Researcher: The target is the transposase zinc-ribbon domain-containing protein from Reyranella soli: MEQELNRRTREALAMFADEVSAHRYLERVLWPDGVRCPRCRSGSRVRKLNGASTRAGTYKCYGCRKMFSLLHGTVMSSSHVPAHKWLQAIYLTDGGTRPMRPYHLHRILDVSFKTASSMMRRICEE

The starting minibinder is: SPSERRERFKRLFFRYFILLALFKDPEARKKLVKKLPRFSRYYTGPDARYTEEEFEEIEKEMEENIEEVLEEIRKRRQ

Backbone model:
């Protein structure tokens, strides 16, 4: 049991080492055929925004001239926690079907206890 | 090979858990939760208990379920 938990922890931390890798993974999950505007469905007129004043995971559709976000409609949209730590939490808890005590989660992810508690609540919430 | 099959399953299940936990979509959650016990048998069970054909059928079914749910989430996020 302890050996399996330690192995899963090392896997989670290695799989999503940084926010860039996490966003790239989520793009592939959400848009396996390439990013598309949710309004006009354009793929060729969509660009990822990389400016310093732009939250990561933000895109602009130049066809309909509106922005949209990778994070919209997810638990991450109202959170300061980087995406890779969210993915690590989801991996370790099997999507919330195997909840983890916030005490363990906060130490593994290097976030505050309050943050870990909030993350667990959001992951397990219906 | 059994090792390659297990890695495919792990990646497929993580996509499943992403849809389950990351998106707050009640209808998608219902569909995923309904199917979860069936798919979990192959995720946690010993590989020798199932034939390669059974694994391939379950992988295809999971991929179809994931794509169906993801498309519904996309439509509702517009």
């Amino acid at each position: 049991m302890e050996q399996e938990l330690n192995r899963r922890t090392r896997e989670a931390l290695a799989m999503f080492a940084d926010e860039v890798s996490a966003h790239r993974y989520l793009e592939r999950v959400l848009w396996p055929d390439g990013v598309r505007c949710p309004r006009c469905r354009s793929g060729s007129r969509v660009r990822k925004l990389n400016g310093a004043s732009t939250r990561a995971g933000t895109y602009k559709c130049y066809g309909c001239r509106k922005m949209f976000s990778l994070l919209h409609g997810t638990v991450m949209s109202s959170s300061h926690v980087p995406a890779h730590k969210w993915l690590q939490a989801i991996y370790l808890t099997d999507g919330g079907t195997r909840p983890m005590r916030p005490y363990h989660l906060h130490r593994i992810l290097d976030v505050s206890f309050k943050t870990a508690s909030s993350m667990m609540r959001r992951i397990c919430e219906e | 090979s059994p090792s390659e099959r297990r890695e495919r399953f792990k990646r497929l299940f993580f996509r499943y858990f992403i849809l389950l936990a990351l998106f707050k979509d009640p209808e998608a959650r219902k569909k995923l939760v309904k199917k979860l016990p069936r798919f979990s048998r192959y995720y946690t069970g010993p590989d020798a208990r199932y034939t390669e054909e059974e694994f391939e059928e379950i992988e295809k079914e999971m991929e179809e379920n994931i794509e169906e749910v993801l498309e519904e989430i996309r439509k509702r996020r517009q």

Modeller: Every structure and effect on binding here is computed rather than measured.

Researcher: True or false: the binder mutant F14W/F17L outperforms the starting design.

Modeller: False, it is predicted to underperform. In helix 1, F14 nestles against target F16, Y25, L87, I90 and Y91. Tryptophan reaches target M15 but loses Y25 and L87, perhaps fitting less well, while L17 keeps target D94 but loses G95. Either substitution could be responsible.

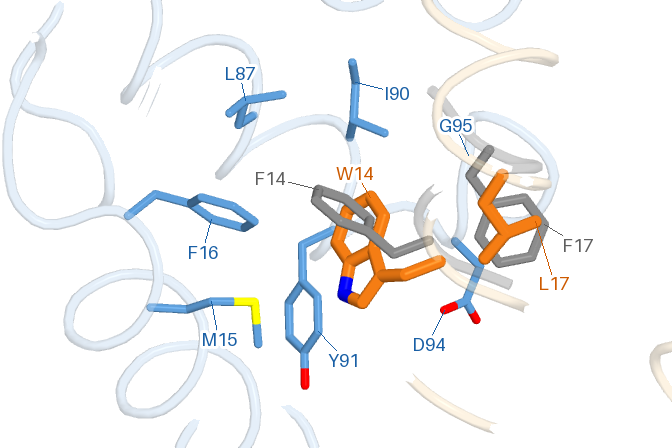
F14W/F17L near target F16, I90, Y91 and D94, with old side chains gray, new ones orange and target residues blue. Each close-up shows one of several predicted models, with close polar atoms joined by dashes; the discussion ignores those that don't recur across predictions.

Researcher: Would F17K/R74E hurt binding?

Modeller: No real effect is predicted. K17 hydrogen-bonds to the target's T93 backbone, and position 74, in helix 3, trades a bond to target L30's backbone for a salt bridge with R41. The binder shifts and its K10 loses a salt bridge to target E11, so gains and losses may cancel.

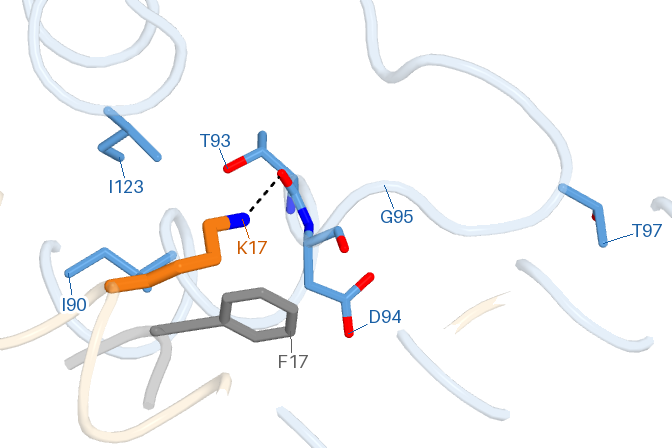
F17K near target I90, T93 and D94.

Researcher: With L22N/F23N, would the binder hold on more firmly?

Modeller: No, far less firmly in the prediction, with no reliable placement. Binder L22 originally contacts target T74, M76 and I90 and pairs backbones with V75, while loop residue F23 touches target L30 and T74. Polar asparagines probably suit this largely hydrophobic surface poorly.

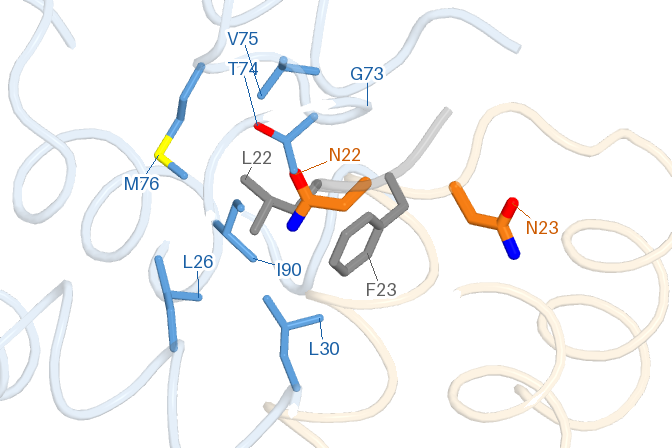
L22N/F23N laid onto the earlier pose, near target L30, T74, M76 and I90.

Researcher: Say whether L22S/Q78E raises binding.

Modeller: It doesn't; predicted binding drops sharply, and the pose is again uncertain. The binder's terminal Q78 originally contacts target P38, so its replacement may matter, but two large losses involving a polar residue at 22 suggest that leucine is an anchor.

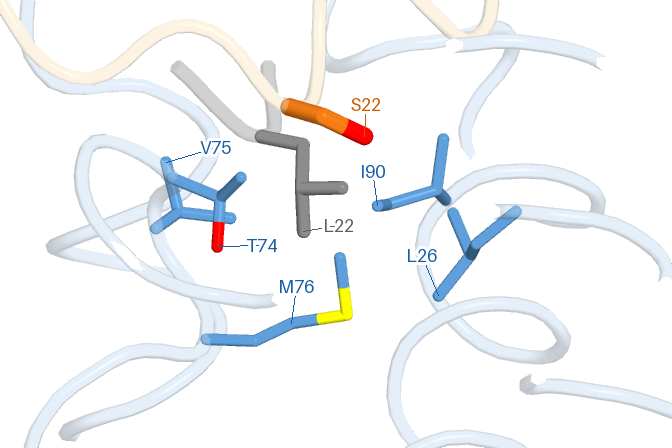
L22S near target T74, V75, M76 and I90.

Researcher: Is F17K/A21V worth synthesizing for tighter binding?

Modeller: Likely yes: it is predicted to bind better and becomes the current lead. In helix 1, A21 touches target I90 and G95, whereas valine reaches W86, I90, R122 and I123 and bonds through its backbone to R122. The pose shifts, bringing binder I18 and L19 onto target V29. K17 only grazes the target, so better hydrophobic filling by valine is plausible, though not isolated.

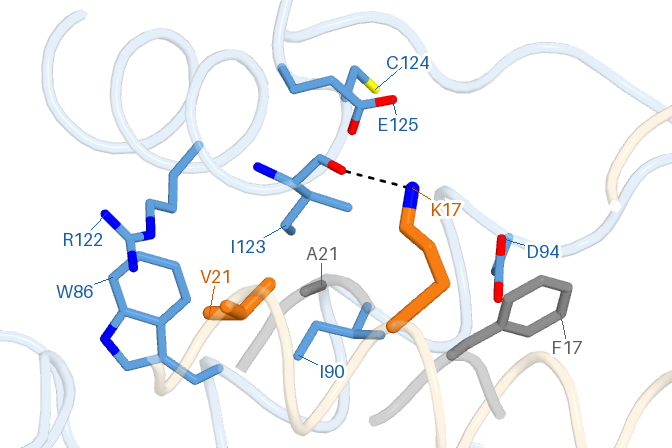
F17K/A21V near target W86, I90, D94, R122 and I123.

Researcher: True or false: R29Y/Y43Q beats the current lead.

Modeller: False, it is expected to bind worse. In helix 2, R29 rests against target R122 and bonds to its backbone, while tyrosine finds no lasting contact. Q43 replaces packing against target D94 with a hydrogen bond, and binder K24 leaves target G73, T74 and V75. The costs cannot be separated.

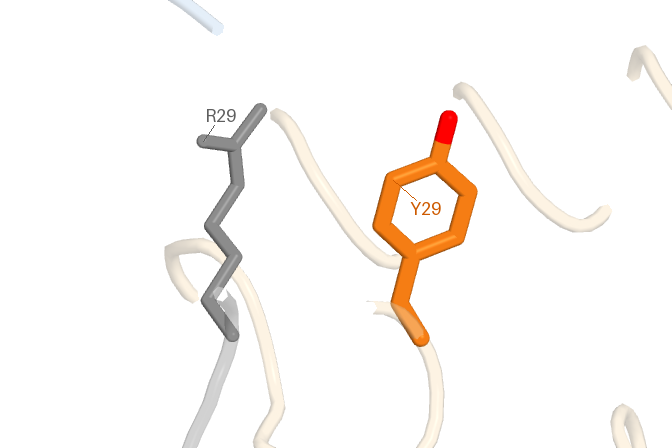
R29Y, with the old binder laid onto the new pose.

Researcher: Would R29W/L36H weaken the grip?

Modeller: No, modelled binding is similar. W29 gives up target R122 and just brushes I123, while position 36 has no stable contact either way. A shift brings binder F23 onto target L26 and L30, possibly compensating.

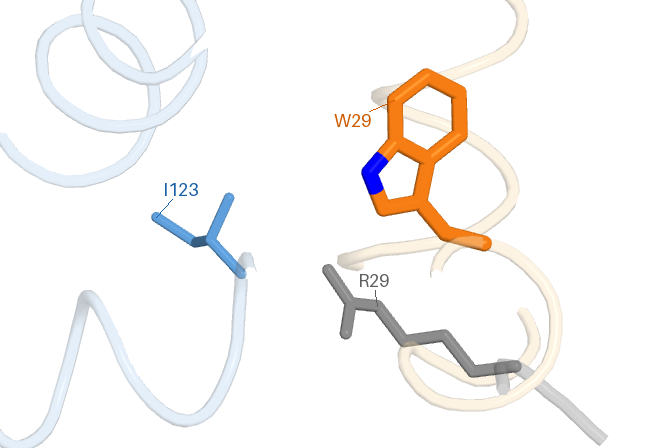
R29W near target I123, with the old binder laid onto the new pose.

Researcher: Would I18V/R77M hold the target more firmly?

Modeller: No, about as firmly, by prediction. The shorter V18 loses target V29 but keeps Y25, L87 and I90. In helix 3, methionine cannot make R77's hydrogen bonds to the target backbone at L70 and H72, but lies against P38 instead.

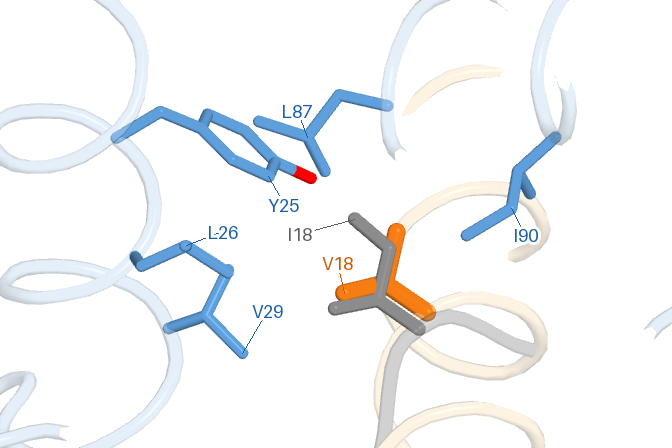
I18V near target Y25, V29, L87 and I90.

Researcher: Say whether F14N/L20K improves binding.

Modeller: It doesn't; computed binding is far weaker. N14 loses phenylalanine's contacts with target F16, Y25, I90 and Y91, and binder L70 and I73 leave target L30. K20, replacing a leucine that skims target R122, bonds to the backbone of I123 and E125. Lost aromatic packing is the likelier cause, though both changed together.

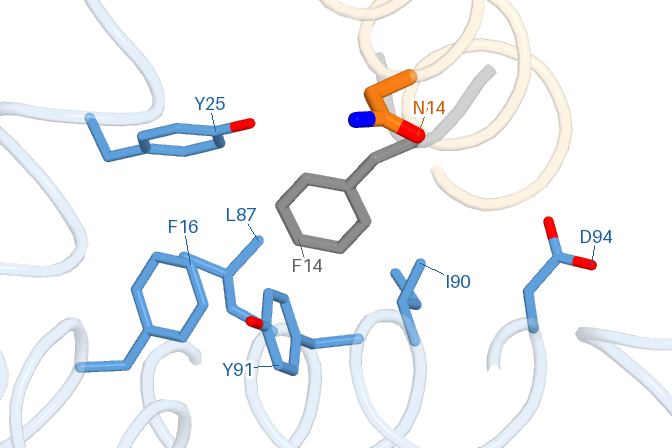
F14N near target F16, Y25, I90 and Y91.

Researcher: Is I73V/R77K worth making for a tighter binder?

Modeller: No, it is predicted to bind worse. In helix 3, V73 no longer reaches target L30, and K77 keeps the bond to target H72's backbone but not L70's. I18V/R77M loses these contacts too and ties, so they don't fully explain the drop.

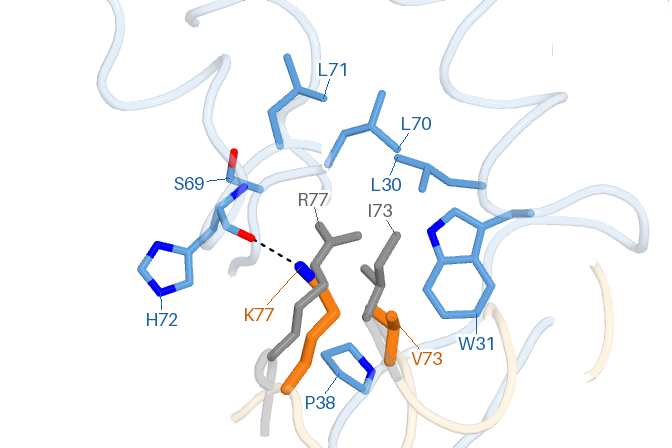
I73V/R77K near target L30, L70 and H72.

Researcher: True or false: F23L/K24R outperforms the current lead.

Modeller: True, it is predicted to bind better, and both substitutions carry forward. In the binder's loop, position 23 still bonds through its backbone to target R122, and 24 still lies along target G73, T74 and V75. These unchanged contacts leave the gain unexplained.

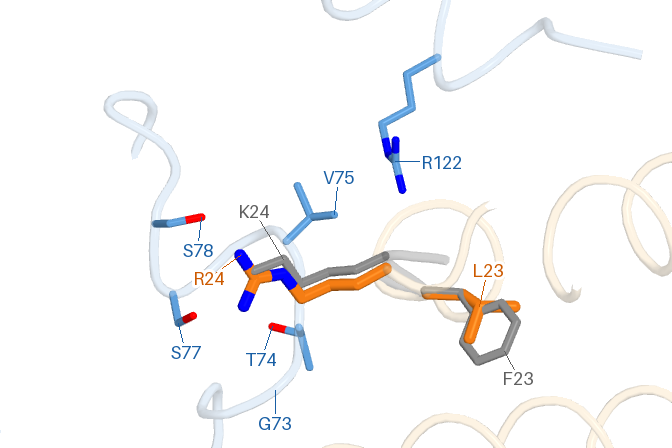
F23L/K24R near target G73, T74, V75 and R122.

Researcher: Would L32I/R76E hurt binding?

Modeller: Yes, it's predicted to hurt. Position 32 makes no persistent contact with either side chain. R76 rests on target G73, which glutamate scarcely reaches, and binder I73 loses target L30. Helix 3 may be less well seated.

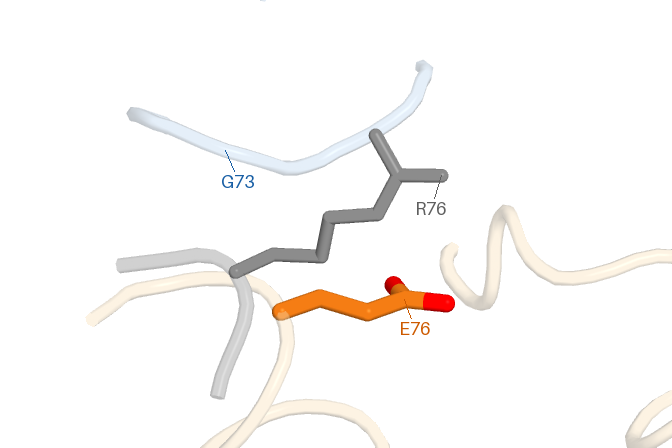
R76E near target G73.

Researcher: Would V21Y/R77T give a firmer hold?

Modeller: No, the modelled hold is far weaker. Y21 loses target W86, the pose shifts, and binder L22 loses target T74, M76 and its backbone pairing with V75. T77 trades target W31, S69 and L70 for P38. Since a mutant carrying M77 ties, I suspect tyrosine is too bulky at 21.

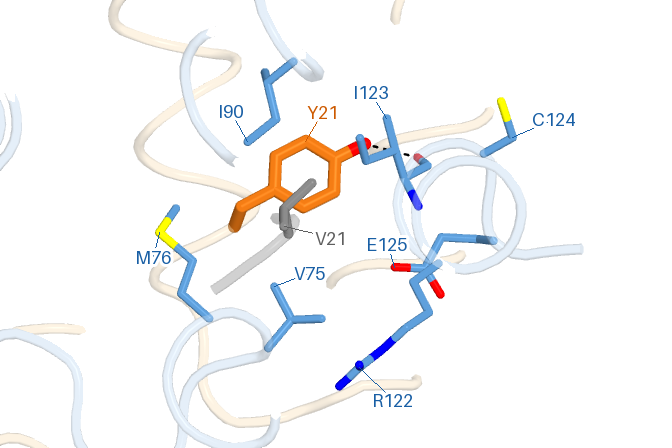
V21Y near target V75, M76, I90 and I123.

Researcher: Say whether I18V/R29H raises binding.

Modeller: It doesn't; predicted binding is flat. V18 again gives up target V29. H29 still touches target R122 but loses the bond to its backbone and a salt bridge with E125, suggesting that neither is essential.

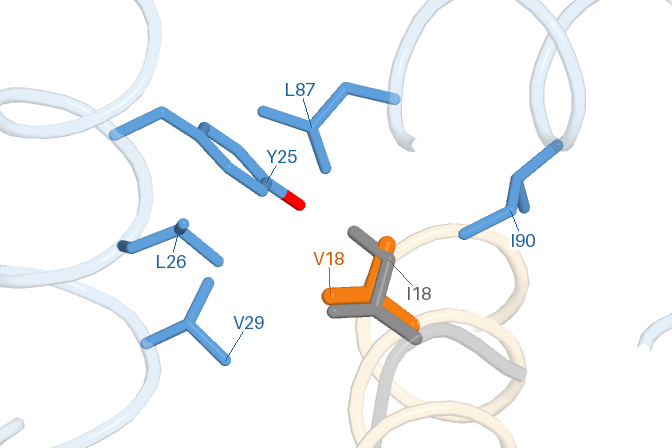
I18V beside target Y25, V29, L87 and I90.

Researcher: Is V21M/R24I worth synthesizing to gain affinity?

Modeller: Probably not; computed binding looks unchanged. M21 keeps target W86 and I90 and swaps I123 for packing against M76 and R122, its flexible chain perhaps fitting where a rigid ring cannot. I24 keeps target G73, T74 and V75, so those contacts apparently need no charge.

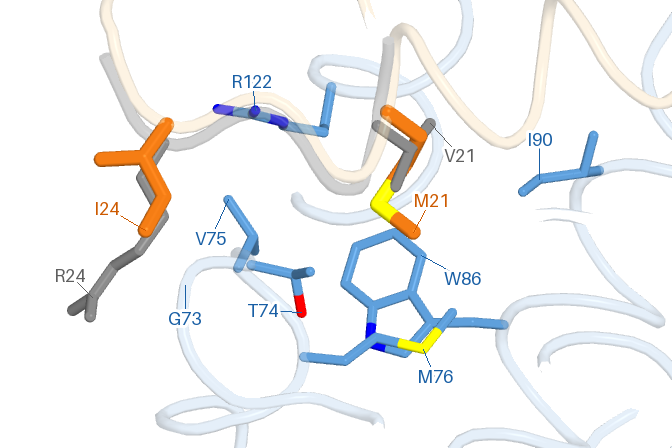
V21M/R24I near target T74, V75, M76, W86 and I90.

Researcher: Would I18V/L23T harm binding?

Modeller: Yes, weaker binding is expected. V18 now loses both target Y25 and V29, and binder I73 leaves target L30, although T23 retains its backbone bond to target R122. Both other I18V mutants tie, which points tentatively to threonine or the combination.

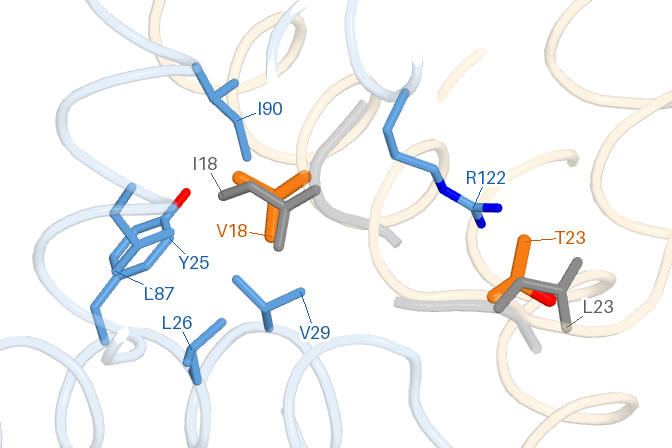
I18V/L23T near target Y25, V29, I90 and R122.

Researcher: With R24K/R77H, would the binder grip more firmly?

Modeller: No, the predicted grip is about the same. K24 touches the target only lightly around G73 to V75. H77 trades target W31 for P38 but preserves the bonds to the S69 and L70 backbone, and binder R74 picks up target L30 and W31, perhaps offsetting the losses.

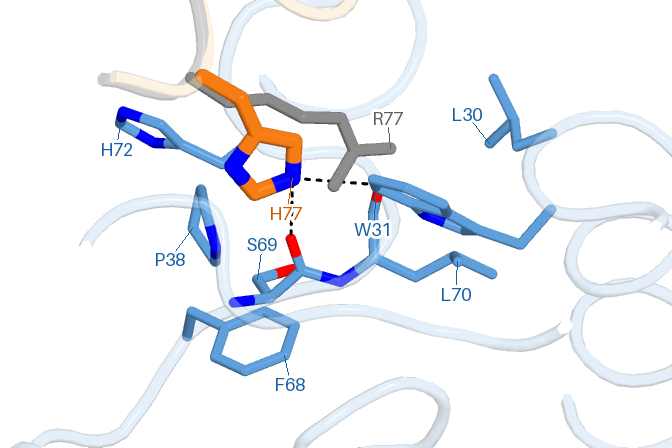
R77H near target W31, P38, S69 and L70.

Researcher: Which design is best overall?

Modeller: The one carrying F17K/A21V/F23L/K24R, with a confidently modelled interface and predicted binding far better than the start: SPSERRERFKRLFFRYKILLVLLRDPEARKKLVKKLPRFSRYYTGPDARYTEEEFEEIEKEMEENIEEVLEEIRKRRQ

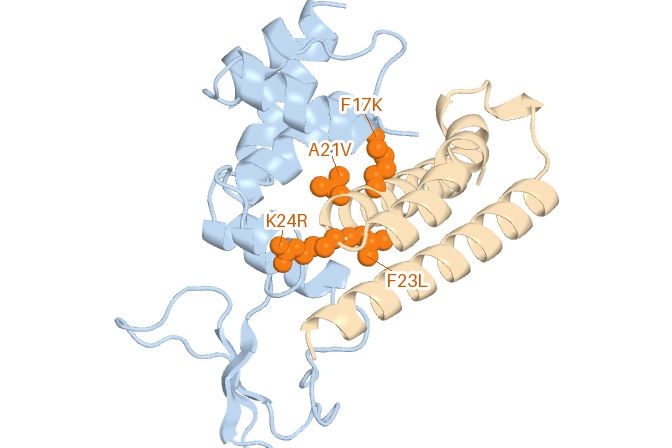
The final complex, with the target pale blue, the binder pale orange and the F17K/A21V/F23L/K24R side chains as orange spheres.

Researcher: What does this target want from a binder?

Modeller: The predictions favor a hydrophobic face on helix 1: phenylalanine at 14 against target F16, Y25 and Y91; isoleucine, or sometimes valine, at 18 against target L87 and I90; valine or methionine at 21 beside target W86; and leucine at 22, pairing backbones with target V75. They also favor L23 with R24 in the binder's loop, and helix 3 lying across the target, with I73 on L30 and R76 on G73. Binder positions 17, 24, 29 and 77 accept some variety.

Because the substitutions come in pairs, individual preferences are inferences. The clearest predicted things to avoid are small polar residues at 14 or 22 and a bulky ring at 21.